Target, a plasmid stabilization system protein from Pseudonocardiaceae: MGYTLDVDPDARAQIRALPPEGAIALVEAFEVLSLVPERGEPANARNPTGGLYHLPFGDGRGLITYLLLTTQGRVDVLVVTRVSFEQHPVA

Starting binder, a nanobody (VHH): QVQLVESGGGLVQAEGSLRLSCLVSGDFDSAYLLGWYRQAPGKQREFVARILSDGSIAYADSVRGRFTISKDNSKKTLYLQMGSLQPEDTAVYYCRLKSSDDYWGQGTQVTVSS

Here is the predicted structure of the unmutated complex.
Amino acid sequence: MGYTLDVDPDARAQIRALPPEGAIALVEAFEVLSLVPERGEPANARNPTGGLYHLPFGDGRGLITYLLLTTQGRVDVLVVTRVSFEQHPVA
Amino acid sequence: QVQLVESGGGLVQAEGSLRLSCLVSGDFDSAYLLGWYRQAPGKQREFVARILSDGSIAYADSVRGRFTISKDNSKKTLYLQMGSLQPEDTAVYYCRLKSSDDYWGQGTQVTVSS
Repeated sequence: MGYTLDVDPDARAQIRALPPEGAIALVEAFEVLSLVPERGEPANARNPTGGLYHLPFGDGRGLITYLLLTTQGRVDVLVVTRVSFEQHPVA
Repeated sequence: QVQLVESGGGLVQAEGSLRLSCLVSGDFDSAYLLGWYRQAPGKQREFVARILSDGSIAYADSVRGRFTISKDNSKKTLYLQMGSLQPEDTAVYYCRLKSSDDYWGQGTQVTVSS
């Protein structure tokens, strides 16, 4: 049905540092993770044996790294990386 | 199932070096994240460095350029090489292994005297 999201404390700190545009885009990405986390890309395409995945968000301006724990019905968000959200603030 | 044993801590003078080791018994190869964290007295535990199973490495800004994380899969050991140590690096250092479960060592004390 859906997945429970467990956000790692390190990821929580990274989320708090996002600009507002990034935070808004993240809400949409979390909805994807709770419903269809398999849409993400395996983090190691040459060795996709684990549950470590990437999901770009905000039109590629951010990246979520997460574990897909299908058996437990859980997604563990480990890292939220800003790629280009910090170009310059808008007043 | 998984046990993490840190070693290599101790007392060192400022500008000195230490190498921490974390020996993992159990599922080293199933780790999605291997990391080092630290907690100074009266502070919350903070991130120091990590390796993800995709090979990517990250450091806290406060240690970048001074600390190096590495691992040896054959020895099932995670390392933290700490250089240019300062009194502000004084803390208990913890090893972490994240798989489907989250495992922590008991910590090793690092004390940097001025």

Residues were numbered sequentially along each chain, not by an antibody scheme. All structures were computed rather than measured, and every statement about binding is a prediction from a modelled interface.

The site lay across the target's strands, where Leu52, Leu67, Leu69, Leu78 and Val79 offered a nonpolar surface alongside His54, Arg74 and Asp76. Asp8 in a loop and Asp10 in a helix added negative charge. The starting binder met this surface with all three CDRs and with framework Tyr37, which hydrogen-bonded to target Asp10. Each step was compared with the parent sequence, the best design up to that point.

## Step 1: K98I

Binder Lys98, in CDR3, formed a salt bridge with target Asp76 and packed against it and Leu78, close to the like-charged Arg74. K98I was predicted to destabilize the complex greatly. No reliable pose emerged, probably because isoleucine kept the hydrocarbon but lost the charge that paired with Asp76.

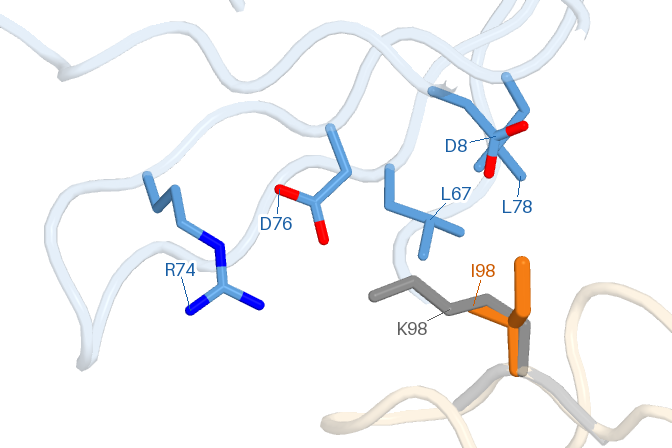
K98I near target Arg74, Asp76 and Leu78, with the old side chain gray, the new one orange and target residues blue. Throughout, dashed lines are the polar contacts of just the one model drawn; the description keeps to bonds found in a majority of the models.

## Step 2: D101G

Binder Asp101, in CDR3, had no consistent contact with the target. The D101G change hurt predicted binding badly and left the pose uncertain. Contacts did not explain this, though glycine may have loosened the loop.

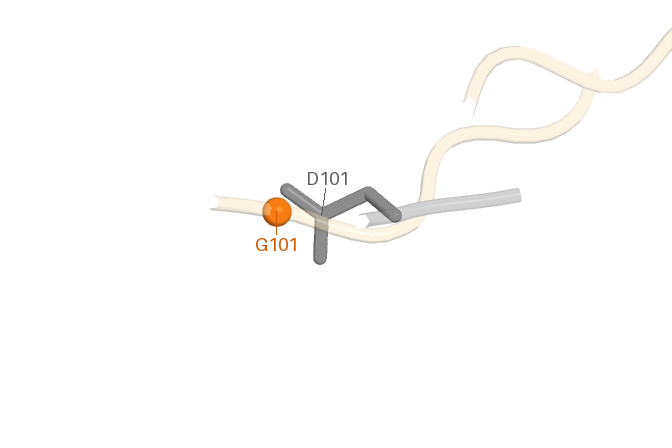
D101G, with no target residue near enough to draw.

## Step 3: R50T

Binder Arg50, in CDR2, only grazed target Val79. With R50T, recognition was expected to deteriorate sharply, and the complex could not be modelled with confidence. So slight a contact hardly accounted for the loss; the arginine may have supported neighbouring binder residues.

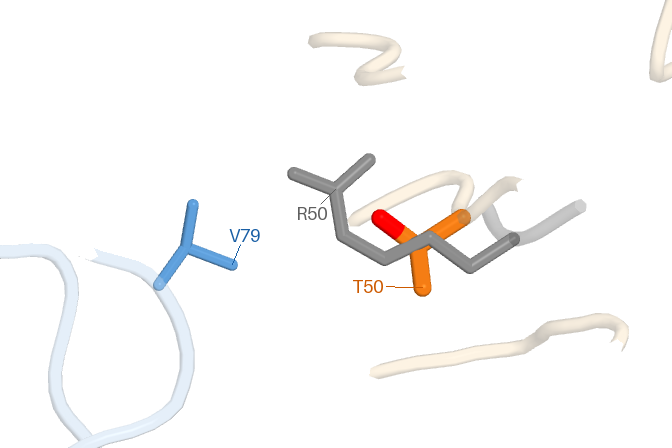
R50T beside target Val79.

## Step 4: L52I and D102Y

Binder Leu52, in CDR2, brushed target Leu52, Thr65 and Val79, while binder Asp102, in CDR3, sat near the like-charged target Asp8. Predicted binding under L52I and D102Y was severely impaired. Without a dependable pose, the cost of a branched isoleucine could not be separated from that of a bulky tyrosine.

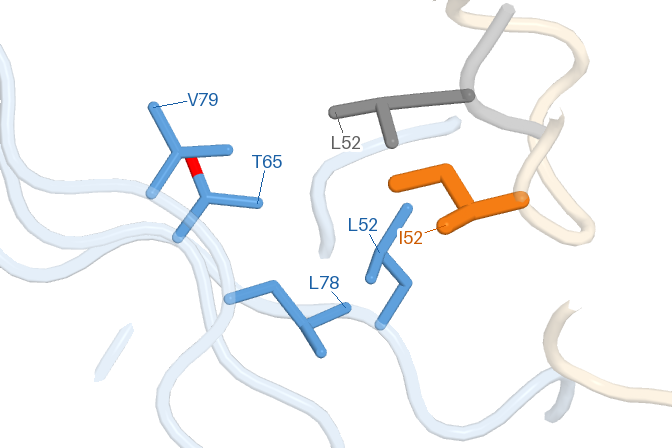
L52I among target Leu52, Thr65, Leu78 and Val79.

## Step 5: L52E

L52E replaced the same binder leucine, with its light contacts to target Leu52, Thr65 and Val79. The variant was predicted to bind far more weakly than the parent sequence and found no convincing pose. A carboxylate was probably ill suited to this largely nonpolar patch.

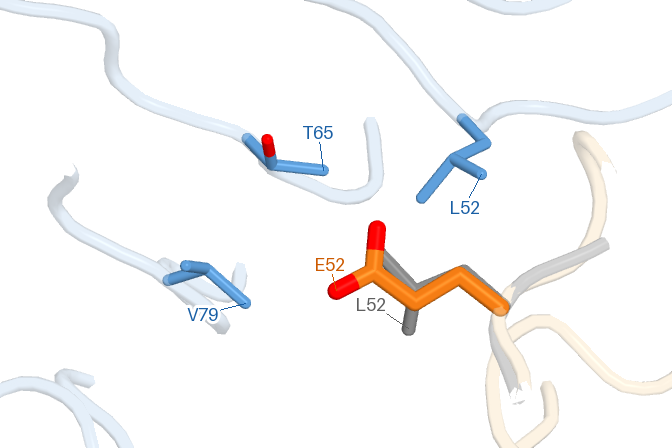
L52E near target Leu52, Thr65 and Val79.

## Step 6: Y32L and R50L

Binder Tyr32, in CDR1, rested on target Gly51 and Leu67, and binder Arg50 skimmed Val79. Together, Y32L and R50L strongly destabilized the modelled complex, leaving no trustworthy pose. Losing the flat ring may have mattered, but replacing Arg50 alone had already been costly.

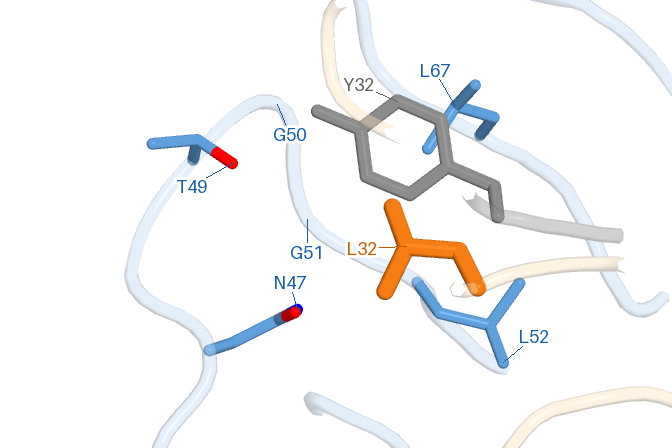
Y32L near target Gly51, Leu52 and Leu67.

## Step 7: A31S and D102N

Binder Ala31, in CDR1, made no steady contact, and binder Asp102 lay near target Asp8. The A31S and D102N changes helped predicted binding greatly, and this variant became the parent sequence.

Ser31 packed against target Gly51 and Leu52 and hydrogen-bonded to the Leu52 backbone. Asn102 held no lasting contact, but it removed a negative charge from beside Asp8. The added hydrogen bond, the relieved repulsion or both could have produced the gain.

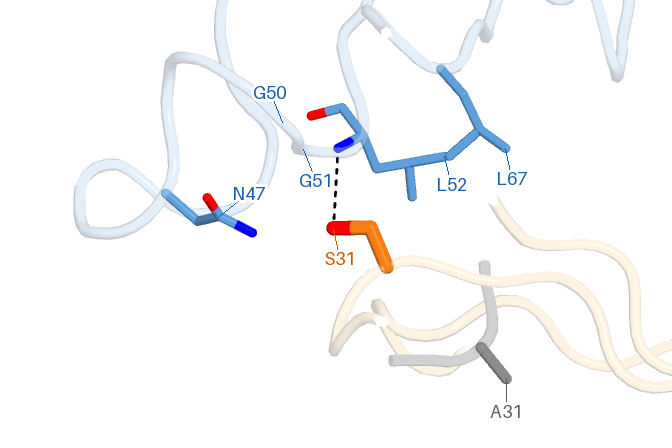
A31S beside target Gly50, Gly51 and Leu52.

## Step 8: K98R

K98R exchanged the binder lysine that paired with target Asp76 and lay against Leu78 for another basic residue. Recognition was expected to deteriorate steeply, and no firm pose was obtained. Positive charge alone seemed insufficient: the broader guanidinium group may have fitted poorly so close to target Arg74.

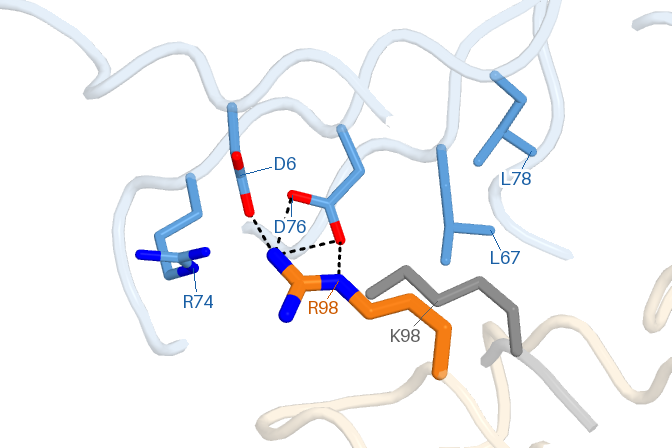
K98R among target Arg74, Asp76 and Leu78.

## Step 9: R96K

Binder Arg96, in CDR3, formed a salt bridge with target Asp8. Predicted binding under R96K was heavily impaired, with no credible pose. Lysine kept the charge, so the loss may have reflected arginine's ability to donate several hydrogen bonds from one flat group.

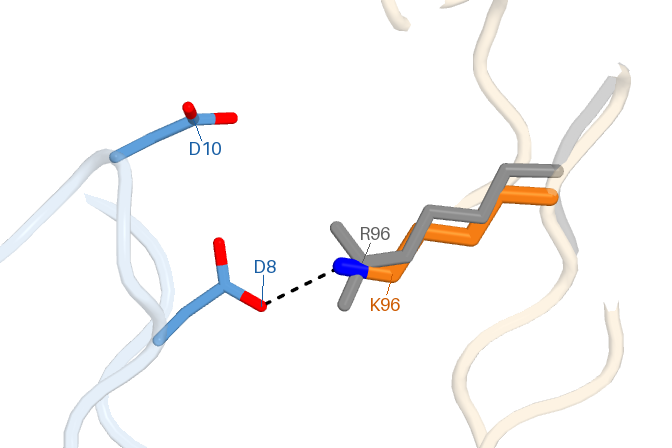
R96K facing target Asp8 and Asp10.

## Step 10: R96K and S100K

Here R96K, at the bridge to target Asp8, came with S100K. Binder Ser100, in CDR3, packed on target Leu69 and made a backbone hydrogen bond to Arg74. The variant was predicted to bind much more weakly than the parent sequence.

Lys96 bridged target Asp8 and Asp10, and Lys100 kept the backbone bond but lost Leu69. Binder Ser31 and Leu33 gained contacts with target Gly50 and Leu78, respectively. Lysine could thus reach the acids, and the contacts did not fully explain the loss. Placing Lys100 near Arg74 may have added repulsion.

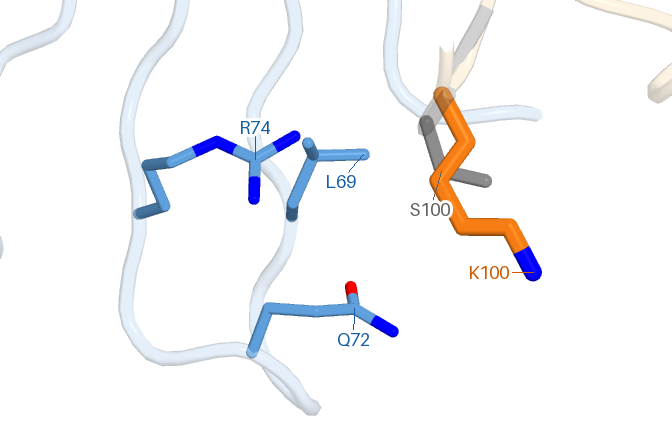
S100K near target Leu69, Gln72 and Arg74.

## Step 11: S100T

S100T added a methyl group to the binder serine that touched target Leu69 and bonded to Arg74. It left the predicted stability of the complex about unchanged and was not kept. Thr100 packed on Gln72 instead of Leu69, and binder Phe47 gained contact with target Asp10. The backbone bond survived, and the packing changes presumably balanced out.

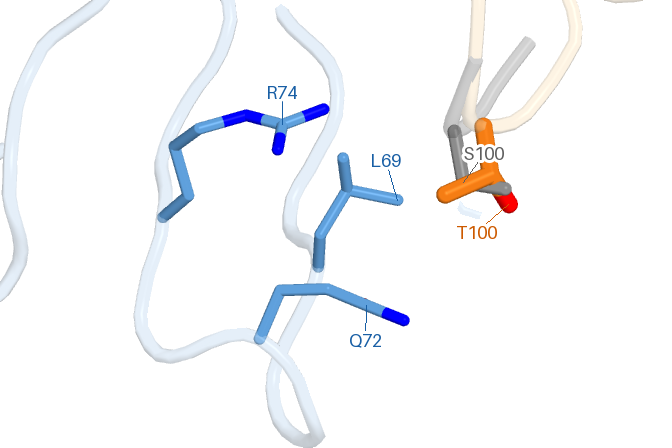
S100T near target Leu69, Gln72 and Arg74.

## Step 12: S30T

Binder Ser30, in CDR1, made only glancing contact with target Asn47. The S30T change was roughly neutral for predicted binding, so the parent sequence stayed. Thr30 hydrogen-bonded to Asn47, but a bond at the rim may have done little more than replace one to water.

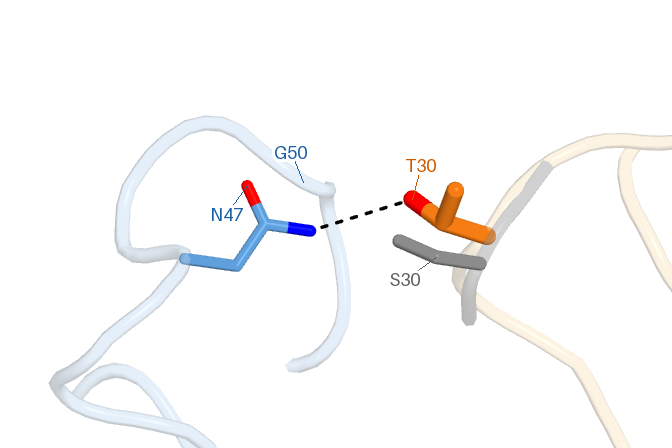
S30T beside target Asn47 and Gly50.

## Step 13: K98N and S100Y

Binder Lys98 engaged target Asp76 and Leu78, while binder Ser100 met Leu69 and Arg74. With K98N and S100Y, recognition was expected to deteriorate drastically, and the pose was unresolved. The short, neutral asparagine could not form the salt bridge, which may have been enough; the tyrosine's share was unknown.

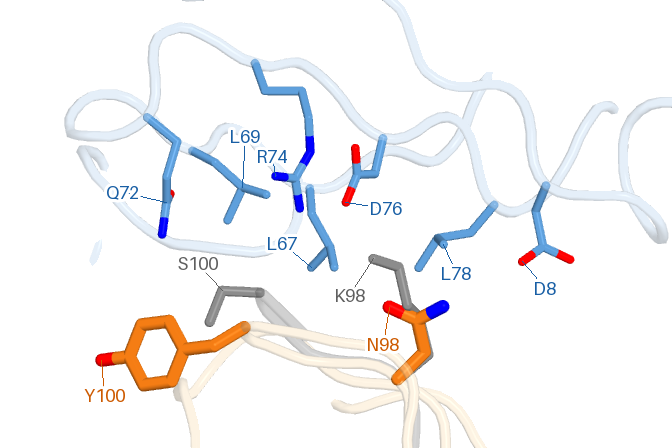
K98N and S100Y near target Leu69, Arg74, Asp76 and Leu78.

## Step 14: D29P

Binder Asp29, in CDR1, had no stable contact with the target. Predicted binding under D29P was improved, and the mutation joined the parent sequence. Pro29 made no steady contact either, so any explanation was indirect. Proline restricts the backbone and may have held CDR1 in a useful shape, or shedding a negative charge may have helped.

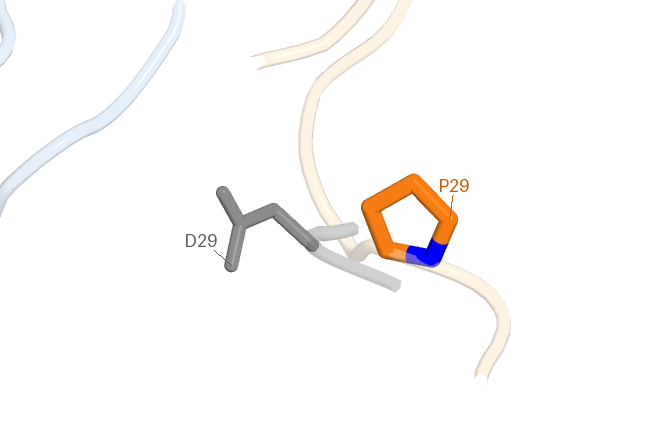
D29P, with no target residue close enough to show.

## Step 15: S31D and K98P

In the new parent sequence, binder Ser31 packed on target Gly51, and binder Lys98 still paired with Asp76. The S31D and K98P variant was predicted to bind far more weakly and gave no reliable pose. Proline removed the salt bridge and a backbone NH, while aspartate put a charge against the target's glycine loop. Either could have contributed.

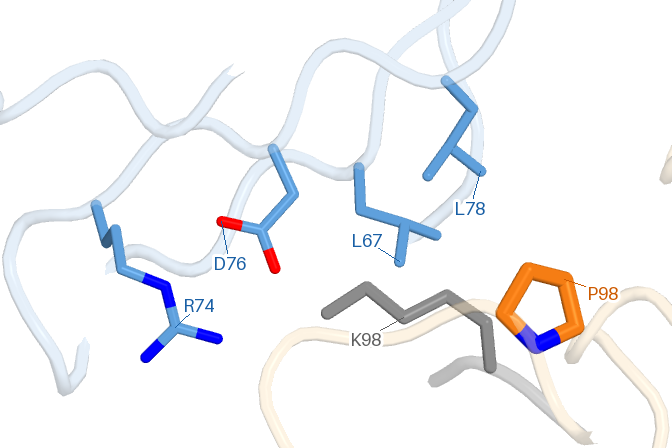
K98P near target Leu67, Arg74, Asp76 and Leu78.

## Step 16: D54P

Binder Asp54, in CDR2, packed on target Ala43 and Leu52 and hydrogen-bonded to target His54. D54P destabilized the modelled complex, though less than many earlier mutations. Pro54 retained only the Ala43 contact. Its ring offered no partner for the histidine, and that lost bond, with the lost Leu52 packing, probably explained the decline.

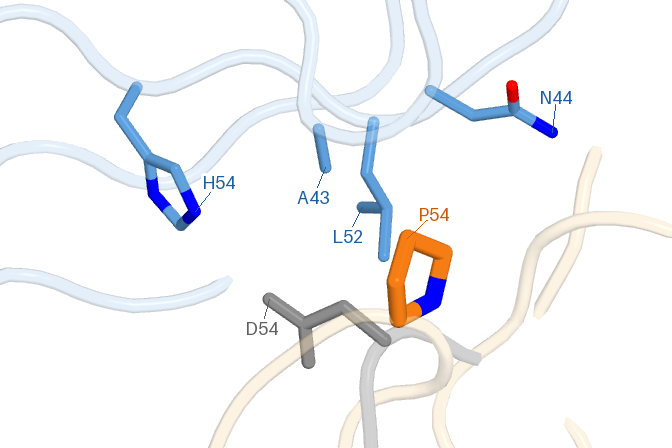
D54P among target Ala43, Leu52 and His54.

## Step 17: S31A and N102D

Binder Ser31 lay against target Gly51, and binder Asn102 had no persistent contact. The S31A and N102D changes, which restored both starting residues, hurt predicted binding greatly.

Ala31 lost the contact, and Asp102 again approached target Asp8. Binder Tyr32 regained target Gly51 and Leu67, and binder Arg50 packed on Val79, without making up the difference. This confirmed the value of Ser31 and Asn102 as a pair but did not separate them.

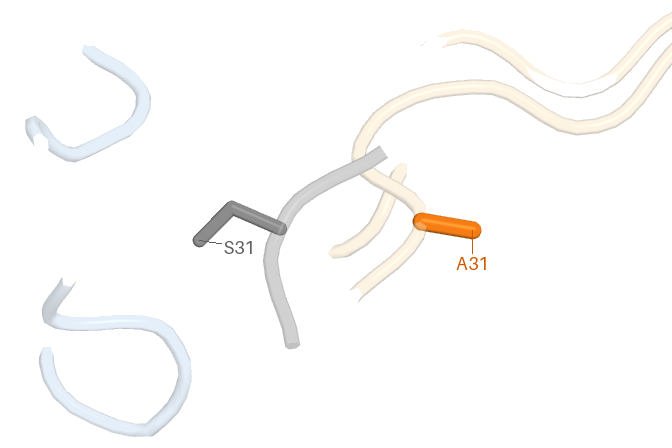
S31A, with no target residue within drawing range.

## Step 18: S31V and S100E

Binder Ser31 touched target Gly51, and binder Ser100 touched Leu69 and bonded to Arg74. With S31V and S100E, recognition was expected to deteriorate a great deal.

Val31 packed more widely, on target Asn47, Gly51 and Leu52, but had no hydroxyl. Glu100 kept the backbone bond, lost Leu69 and formed no salt bridge with Arg74. Crowding at one position or an unpaired charge at the other could have been responsible.

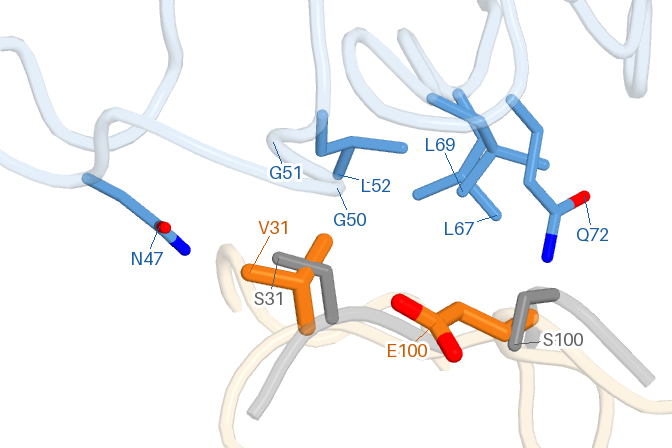
S31V and S100E near target Asn47, Gly51, Leu52, Leu69 and Gln72.

## Step 19: S100A

S100A removed the hydroxyl from binder Ser100, which lay against target Leu69 and bonded through its backbone to Arg74. The variant was predicted to bind on par with the parent sequence and was not adopted. Ala100 kept both contacts, suggesting that the hydroxyl was dispensable.

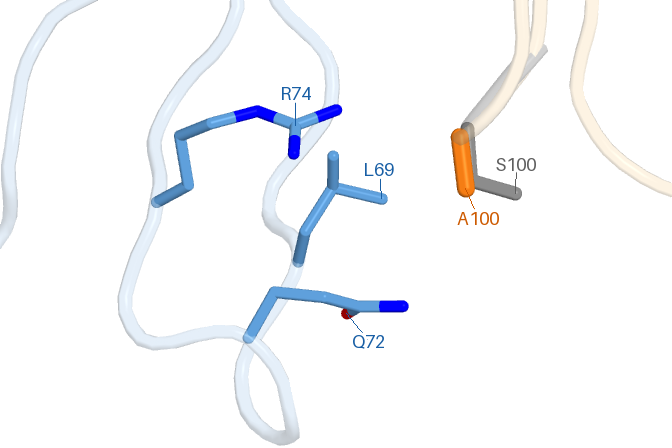
S100A near target Leu69, Gln72 and Arg74.

## The resulting design

The best design was the parent sequence from step 14, carrying D29P, A31S and D102N. Its interface was modelled with confidence, and its predicted binding was far better than at the start.

Final sequence: QVQLVESGGGLVQAEGSLRLSCLVSGDFPSSYLLGWYRQAPGKQREFVARILSDGSIAYADSVRGRFTISKDNSKKTLYLQMGSLQPEDTAVYYCRLKSSDNYWGQGTQVTVSS

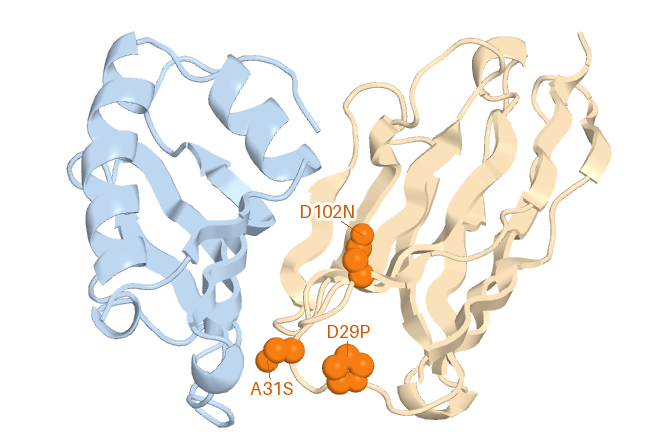
The final complex, with the target pale blue, the binder pale orange and side chains that differ from the start as orange spheres.

## What the target wanted

The predictions favored two basic residues in CDR3: Arg96, which finally bridged target Asp8 and Asp10, and Lys98, which paired with Asp76 and packed on Leu78. Even swapping lysine and arginine was costly at either position. Binder position 100 bonded to target Arg74 through its backbone and accepted serine, alanine or threonine; larger residues appeared only in unfavorable double mutants.

Elsewhere, the models favored a hydrogen-bonding Asp54 against target His54, a small polar Ser31 against target Gly51 together with a neutral Asn102, and proline at binder position 29. Framework Tyr37 and Phe47 met target Asp10 and Ala91, respectively, but were never varied.

The predictions argued against an acid at binder position 52, proline at 54 and, less certainly, a negative charge near target Asp8. They also favored keeping binder Arg50 and Asp101, whose replacement was costly although they made little or no contact with the target.